A minibinder against a DUF2141 protein from Glaciecola

Our target is a DUF2141 domain-containing protein from the bacterium Glaciecola, possibly just one domain of it.

Target sequence: MNLFQQLTLGSILVLSATAFTQAAEIQLTVSNIQVAKGSIQIAIFNSEETYNNGKAVVTKSIKVTADKLDVSFPNLIDGEYAIKLLHDENDNGRLDTNLVGMPTEGYGFSNNAGRFGPASYADANFAVVGDTPITINIR

We begin with a helical minibinder of 91 residues: DEIIEEAINYIVKNAKLPRPSKWIVFGVKRALEMLRKEGGKFSKEIREKIEEILKLLNEIRKMDLKSEEAKKLWKVFLKKVEELEKLIKSQ

Structure prediction before any mutation:
């Protein structure tokens, strides 16, 4: 066995070990869905900057068939995340708002934040370490 | 008492945003109005600061929030919110 073959084998082994330590998953439950129609629009953010400028790292749209749904987001890196939800009851692809910019359809934020208005990242962020269950109630 | 702390935190955290949405401005206004309602728990100096901040916020909400003028006034708003927070903590 030559020196080149030993170096090649060592490199492959190191790469395999690192692949298993990085995968995390958000296991989201959306509850308190008022009507079983339309879709839940889900946006996931991985920093305060992306949260504040609307640059989601993952988005998903899920048809509503019940007052609760479960959805998973695999292949994430451990870290801080925040989630914004919108219930697009009419499937019109937009957030319907009143004159003060408040949603007229259901919405939610991680940690069930947002008593006065949209949640800040400081209130909505949560830690993701491995498989992370979280429940968000539609408001 | 817990809702007062929640209102203060909401105001302080959102004041740090460089550019508020209409919904954020409305939410901050609602949190400030909660503090005003609880004014009996605050000194006269704090109550006057709350009114000062509400007046500024009402001017900002009439503006185009994307304008440079609104961005400048929002920075003034942040400074006044920081003053309010210090006054409350020293009470």
């Amino acid at each position: 066995m030559n020196l080149f073959q030993q170096l090649t084998l060592g490199s492959i082994l190191v790469l395999s070990a690192t692949a298993f330590t990085q995968a995390a998953e958000i296991q989201l439950t959306v509850s308190n869905i008022q009507v079983a129609k339309g879709s839940i629009q889900i946006a996931i953010f991985n920093s305060e900057e992306t949260y504040n400028n609307g640059k989601a790292v993952v988005t998903k749209s899920i048809k509503v068939t019940a007052d609760k749904l479960d959805v998973s987001f695999p292949n994430l890196i451990d870290g801080e995340y925040a989630i914004k939800l919108l219930h697009d009851e009419n499937d019109n692809g937009r957030l319907d708002t009143n004159l003060v910019g408040m949603p007229t359809e259901g919405y939610g934020f991680s940690n069930n934040a947002g008593r006065f208005g949209p949640a800040s990242y400081a209130d909505a962020n949560f830690a993701v370490v491995g498989d992370t269950p979280i429940t968000i109630n539609i408001r | 008492d817990e809702i007062i702390e929640e209102a203060i935190n909401y105001i302080v955290k959102n004041a740090k945003l460089p550019r508020p949405s209409k919904w954020i401005v409305f939410g901050v206004k609602r949190a400030l109005e909660m503090l005003r309602k609880e004014g009996g728990k605050f000194s006269k100096e704090i109550r006057e600061k709350i009114e000062e901040i509400l007046k500024l916020l009402n001017e900002i909400r009439k503006m185009d929030l994307k304008s440079e003028e609104a961005k400048k006034l929002w920075k003034v708003f942040l400074k006044k919110v920081e003053e309010l927070e210090k006054l409350i903590k020293s009470q």

The site is mostly loop. One stretch of the target runs from Leu99 to Pro103, and another carries Arg115, Phe116, Gly117, Pro118 and Ser120. Tyr107 and Phe109 contribute from strands, Asn52 and Ala122 from helices. The binder faces this surface with its first two helices.

All the structures and binding effects here come from a prediction model, not from laboratory tests. Each variant is made from the best design so far, which we call the parent, and every swap is in the binder.

1. We start with A7W, Y10W and W23D, and their predicted effect on binding is strongly detrimental. In the parent, helix 1 sets Ala7 against target Phe116, while Tyr10 lies on Phe116 and Gly117 and hydrogen-bonds to the Pro118 backbone. From helix 2, Trp23 spans target Gly101, Met102, Pro103, Tyr107, Phe109, Gly117 and Pro118. The model cannot place this variant reliably. A small, charged aspartate seems a poor substitute on that largely nonpolar surface, though either new tryptophan could also crowd the interface.

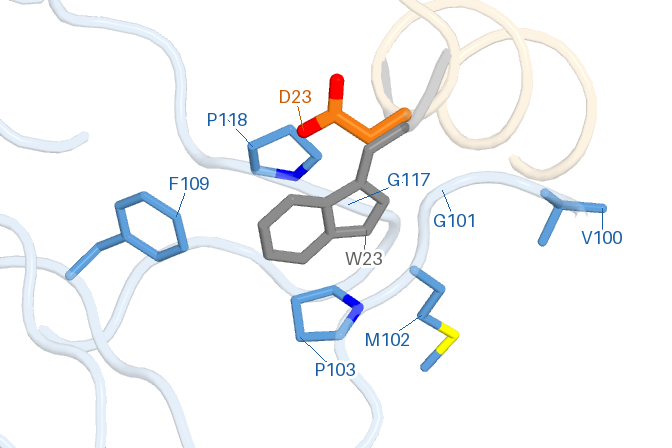
W23D on the parent's pose near target Met102, Phe109 and Pro118, with the old side chain gray, the new one orange and target residues blue. These views use one predicted model apiece and draw its polar contacts as dashes; the text follows the consensus of the predictions, so the two can differ.

2. For Y10L with F26W, the model expects binding to fall. Leucine has neither the ring that Tyr10 lays over target Phe116 and Gly117 nor a hydroxyl for hydrogen bonding. On helix 2, Phe26 rests against target Val100, where tryptophan would need more room. No dependable pose emerges, and we cannot divide the blame.

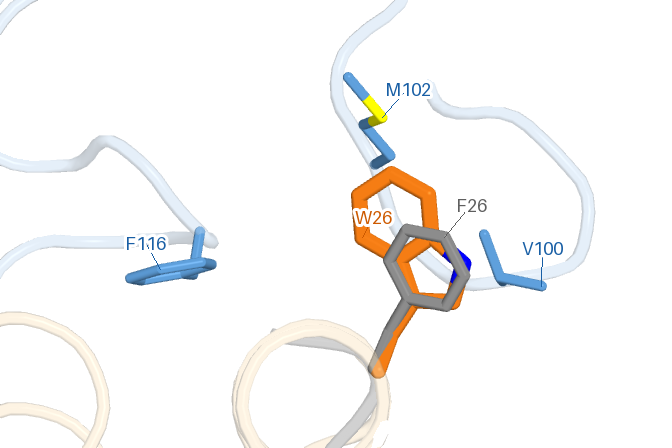
F26W, laid onto the parent's pose, near target Val100, Met102 and Phe116.

3. After W23H and G27L, predicted binding is much worse than the parent's. Histidine offers a smaller, more polar ring than Trp23. Binder Gly27 only grazes target Phe116 and Gly117, but having no side chain may be what lets helix 2 come so close. The binder's placement is uncertain, so lost coverage and crowding both remain possible.

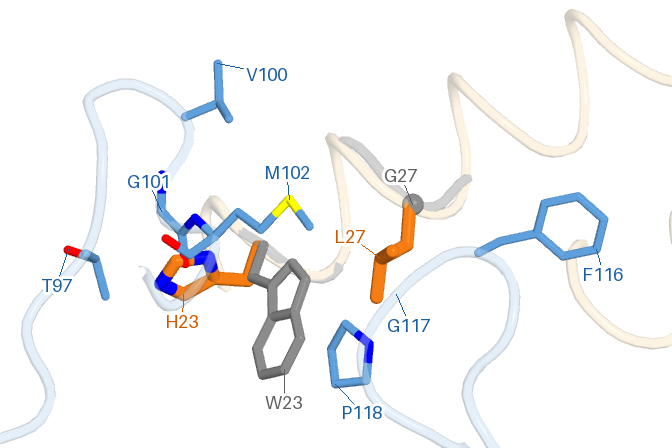
W23H and G27L on the parent's pose, near target Val100 to Met102 and Phe116 to Pro118.

4. With F26Y in place, modelled binding is stronger than for the parent. This is a lone swap, so we can credit it. Tyrosine leans on target Val100 just as phenylalanine does, and no new hydrogen bond appears. Its hydroxyl may suit a partly exposed position, but the contacts do not explain the gain. This variant becomes the parent.

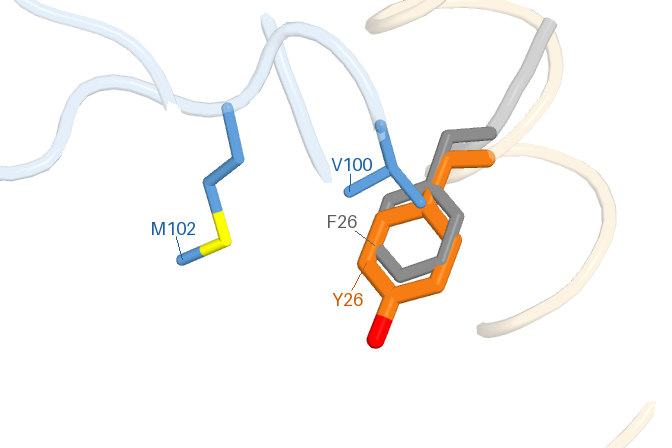
F26Y beside target Val100 and Met102.

5. Next come I3Y and I24V, and their computed effect on binding is favorable. Near the start of helix 1, Tyr3 takes over isoleucine's contact with target Arg115, and an aromatic ring is a natural partner for arginine's flat, charged end. On helix 2, the smaller Val24 still meets target Pro118. Either could be responsible, and the gain comes despite a lost salt bridge between binder Lys13 and target Asp123. We carry both forward.

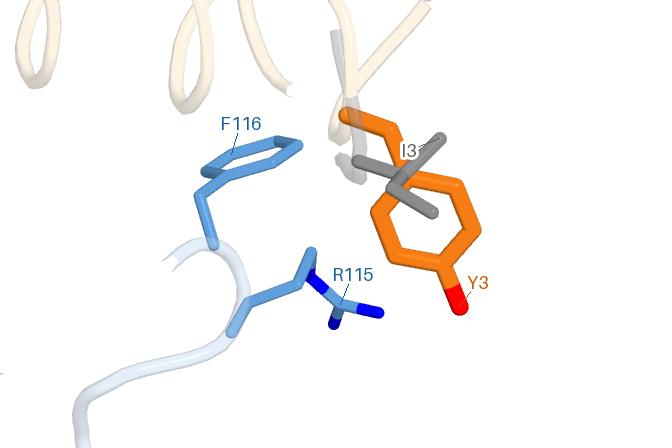
I3Y beside target Arg115 and Phe116.

6. For W23Y with V76I, the model expects binding to fall sharply. The parent's Trp23 has its broad side-chain contact and, by now, a backbone-to-backbone hydrogen bond with target Val100. Binder Val76, on helix 4, makes no lasting contact with the target. The variant has no trustworthy pose. The likelier explanation is that tyrosine cannot fill the space of tryptophan's fused rings, although V76I is not tested separately.

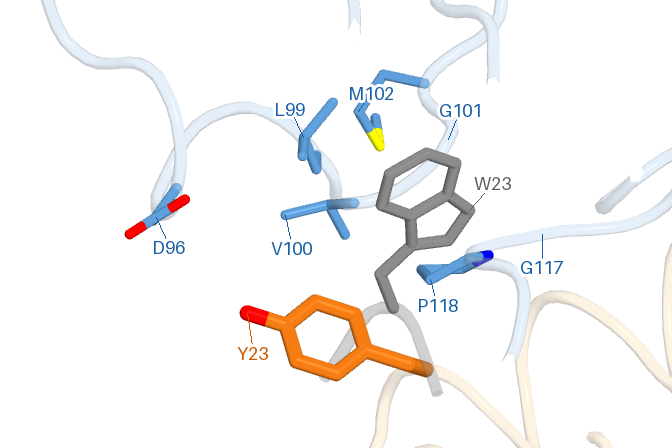
W23Y near target Leu99 to Met102, Gly117 and Pro118.

7. After Y3Q, E6N, Y10V and R30V, predicted binding is far worse than the parent's. Look at what these binder positions provide. Tyr3 lies along target Arg115, and Glu6 forms a salt bridge to it while also touching Phe116. Tyr10 and Arg30 both contact Phe116, and they hydrogen-bond to the backbones of Pro118 and Phe116 respectively. Asparagine lacks the charge, and valine's side chain cannot hydrogen-bond. The model finds no settled arrangement, plausibly because so much goes at once.

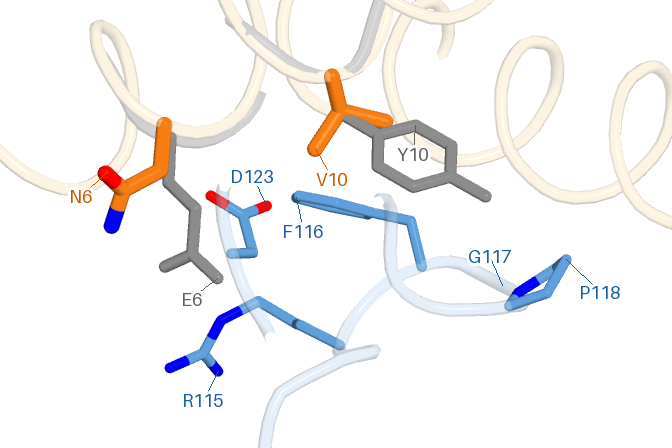
Y10V and E6N on the parent's pose, near target Arg115 to Pro118 and Asp123.

8. With A7R and Y26F in place, modelled binding is much weaker than for the parent. Y26F undoes an earlier gain beside target Val100, but the starting design docks with phenylalanine there, whereas this variant has no reliable pose. So suspicion falls mainly on Arg7, which puts a long, charged chain where a methyl group meets target Phe116.

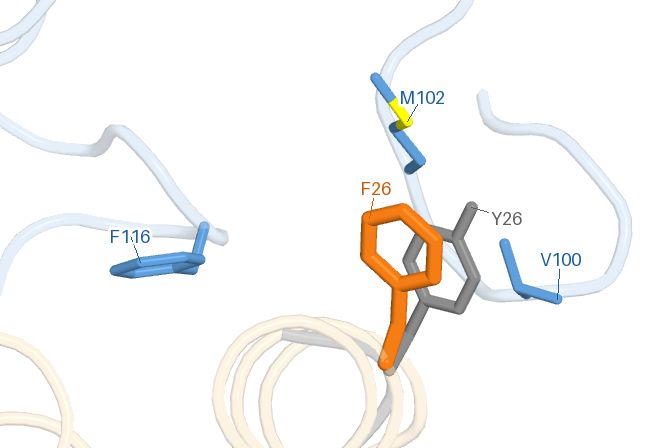
Y26F, laid onto the parent's pose, near target Val100, Met102 and Phe116.

9. The predicted effect of K13I, V28I and A31S is favorable. On helix 1, Lys13 rests on target Ala122, while Ile13 only brushes Ala122 and Ser120. On helix 2, position 28 makes no persistent target contact as either residue, and Ser31 keeps alanine's contact with target Phe116. Nothing here accounts for the gain, which might arise within the binder's own fold. All three swaps pass into the new parent.

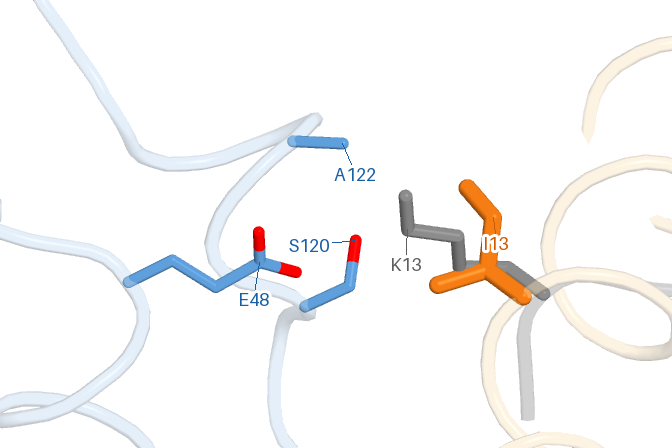
K13I near target Glu48, Ser120 and Ala122.

10. For L17I, R19Q and M34E, the model expects binding to fall. The first two lie in a binder loop, where position 17 skims target Asn52 before and after, and position 19 stays clear of the target. On helix 2, Met34 lies against target Phe116, but Glu34 hardly reaches it. Binder Ser31 also loses that ring, while Tyr3 gains contact with it. Looser helix 2 packing may be the cost, though we cannot assign it to one swap.

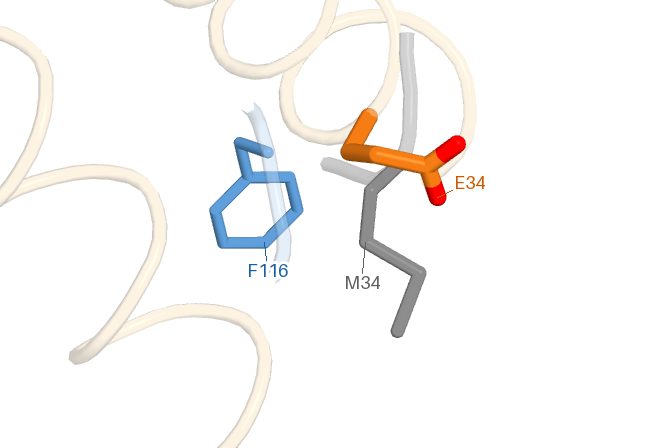
M34E beside target Phe116.

11. After Y3V, Y10L and N14R, all on helix 1, predicted binding is much worse than the parent's. Valine offers target Arg115 less surface than Tyr3 does, and leucine gives up Tyr10's hydrogen bond to the Pro118 backbone. Arginine adds bulk where binder Asn14 only just reaches target Ser120. With no credible pose to inspect, we can only note that losing Tyr10 again accompanies a decline.

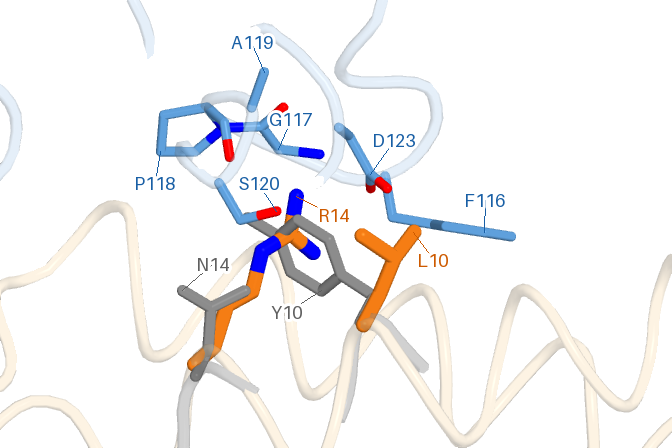
Y10L and N14R on the parent's pose, near target Phe116 to Ser120 and Asp123.

12. With V12I and V25A in place, modelled binding is about the same as for the parent. These positions, on helices 1 and 2, make no sustained contact with the target before or after, which fits a neutral result. We keep the parent.

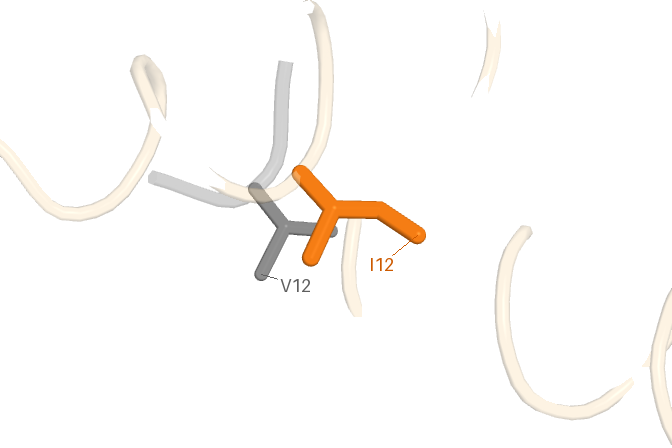
V12I, with no target residue close enough to be drawn.

13. The computed effect of V25A, S31A, M34E and G40D, all on helix 2, is favorable. Positions 25 and 40 remain off the interface, although replacing glycine may steady the helix. Ala31 touches target Phe116 as serine does, and this time Glu34 keeps methionine's contact with the ring, presumably through its methylene groups. So glutamate at 34 appears in both a decline and a gain, and its neighbors may matter. No swap is isolated, and all four go forward.

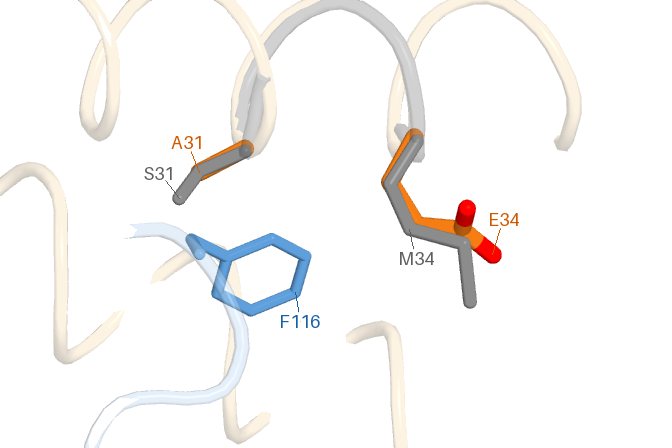
S31A and M34E beside target Phe116.

14. For Y3I, A7M, Y26F and G27A, the model expects a large fall in binding. Here we do have a pose. Met7 and Ala27 both press on target Phe116, Phe26 reaches Met102 as well as Val100, and binder Leu17 settles against Asn52. But Ile3 makes only glancing contact with target Arg115, binder Glu6 loses its packing against Arg115 and Phe116, and Tyr10 slips off Gly117. Extra bulk at 7 and 27 may wedge helix 1 away, though giving up both tyrosines could contribute too. New contacts need not mean a better fit.

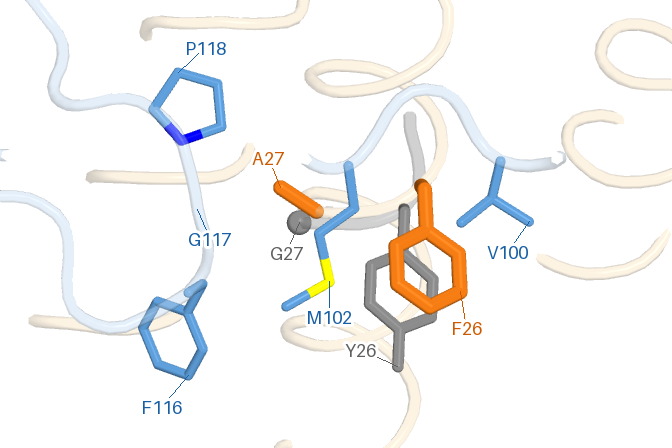
Y26F and G27A near target Val100, Met102 and Phe116 to Pro118.

15. After A7F, V24L and R30M, predicted binding is far worse than the parent's. Phenylalanine needs much more room than Ala7 beside target Phe116, and leucine changes the shape that Val24 presents to Pro118. Methionine is long like Arg30, but cannot reproduce its hydrogen bond to the Phe116 backbone. The model gives no firm placement, so any of these could matter.

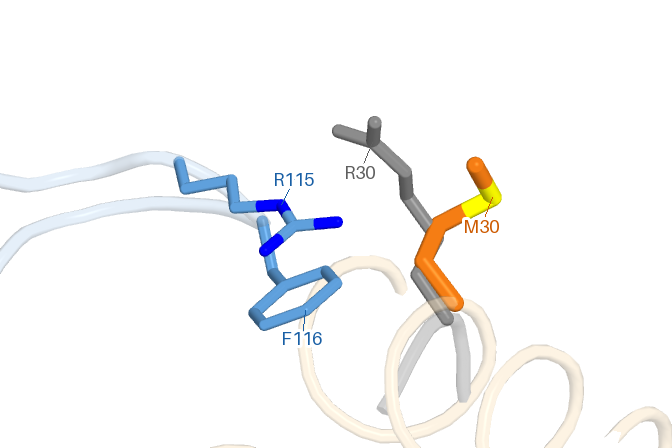
R30M beside target Arg115 and Phe116.

16. With Y10L, W23M and V24L in place, modelled binding is much weaker than for the parent. In the parent, all three positions engage target Pro118, Tyr10 by a hydrogen bond and Trp23 and Val24 by close contact. The replacements are all hydrophobic, yet the binder finds no convincing pose. Flexible aliphatic chains apparently cannot stand in for the broad, flat rings at 10 and 23.

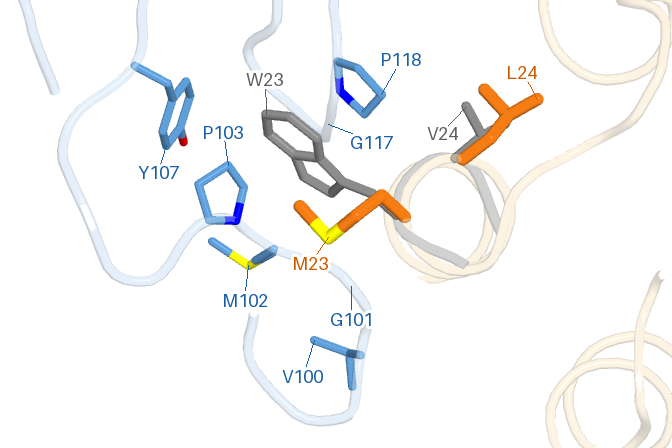
W23M and V24L on the parent's pose, near target Val100 to Pro103, Tyr107 and Pro118.

The best design overall is variant 13, with a confidently modelled interface and predicted binding far better than at the start. It carries I3Y, K13I, I24V, V25A, F26Y, V28I, M34E and G40D, with position 31 back at alanine.

Final sequence: DEYIEEAINYIVINAKLPRPSKWVAYGIKRALEELRKEGDKFSKEIREKIEEILKLLNEIRKMDLKSEEAKKLWKVFLKKVEELEKLIKSQ

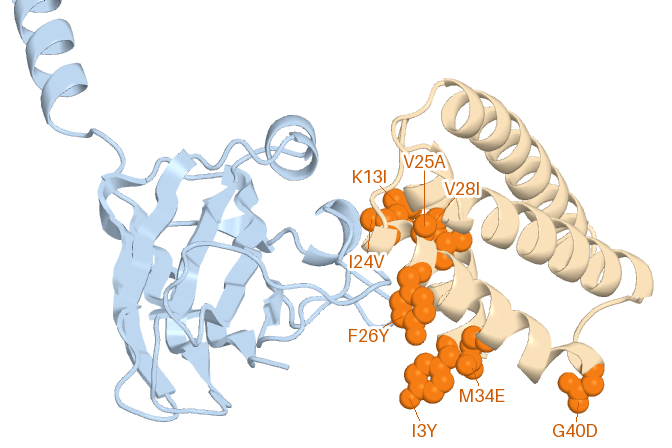
The whole final complex, with the target pale blue, the binder pale orange and side chains that differ from the start as orange spheres.

So what does this target want from a binder? The predictions favor tryptophan at 23, spanning the target's Gly101 to Pro103 loop, Tyr107, Phe109, Gly117 and Pro118. They favor hydrogen bonds to the target backbone from Tyr10 and Arg30, and a salt bridge from Glu6 to target Arg115. Tyrosine is preferred at 26, against target Val100, and this is the only gain traced to a single swap. Tyr3 beside target Arg115 and Val24 beside Pro118 are favored as a pair.

Around target Phe116, the predictions favor small binder residues: alanine at 7, glycine at 27, and alanine or serine at 31. Position 34 can meet the ring as methionine or, in some settings, glutamate. Avoid adding bulk at 7 or 27, replacing the rings at 10 or 23, or giving up Glu6 or Arg30. Every variant that does so is predicted to bind worse, although each carries other swaps as well.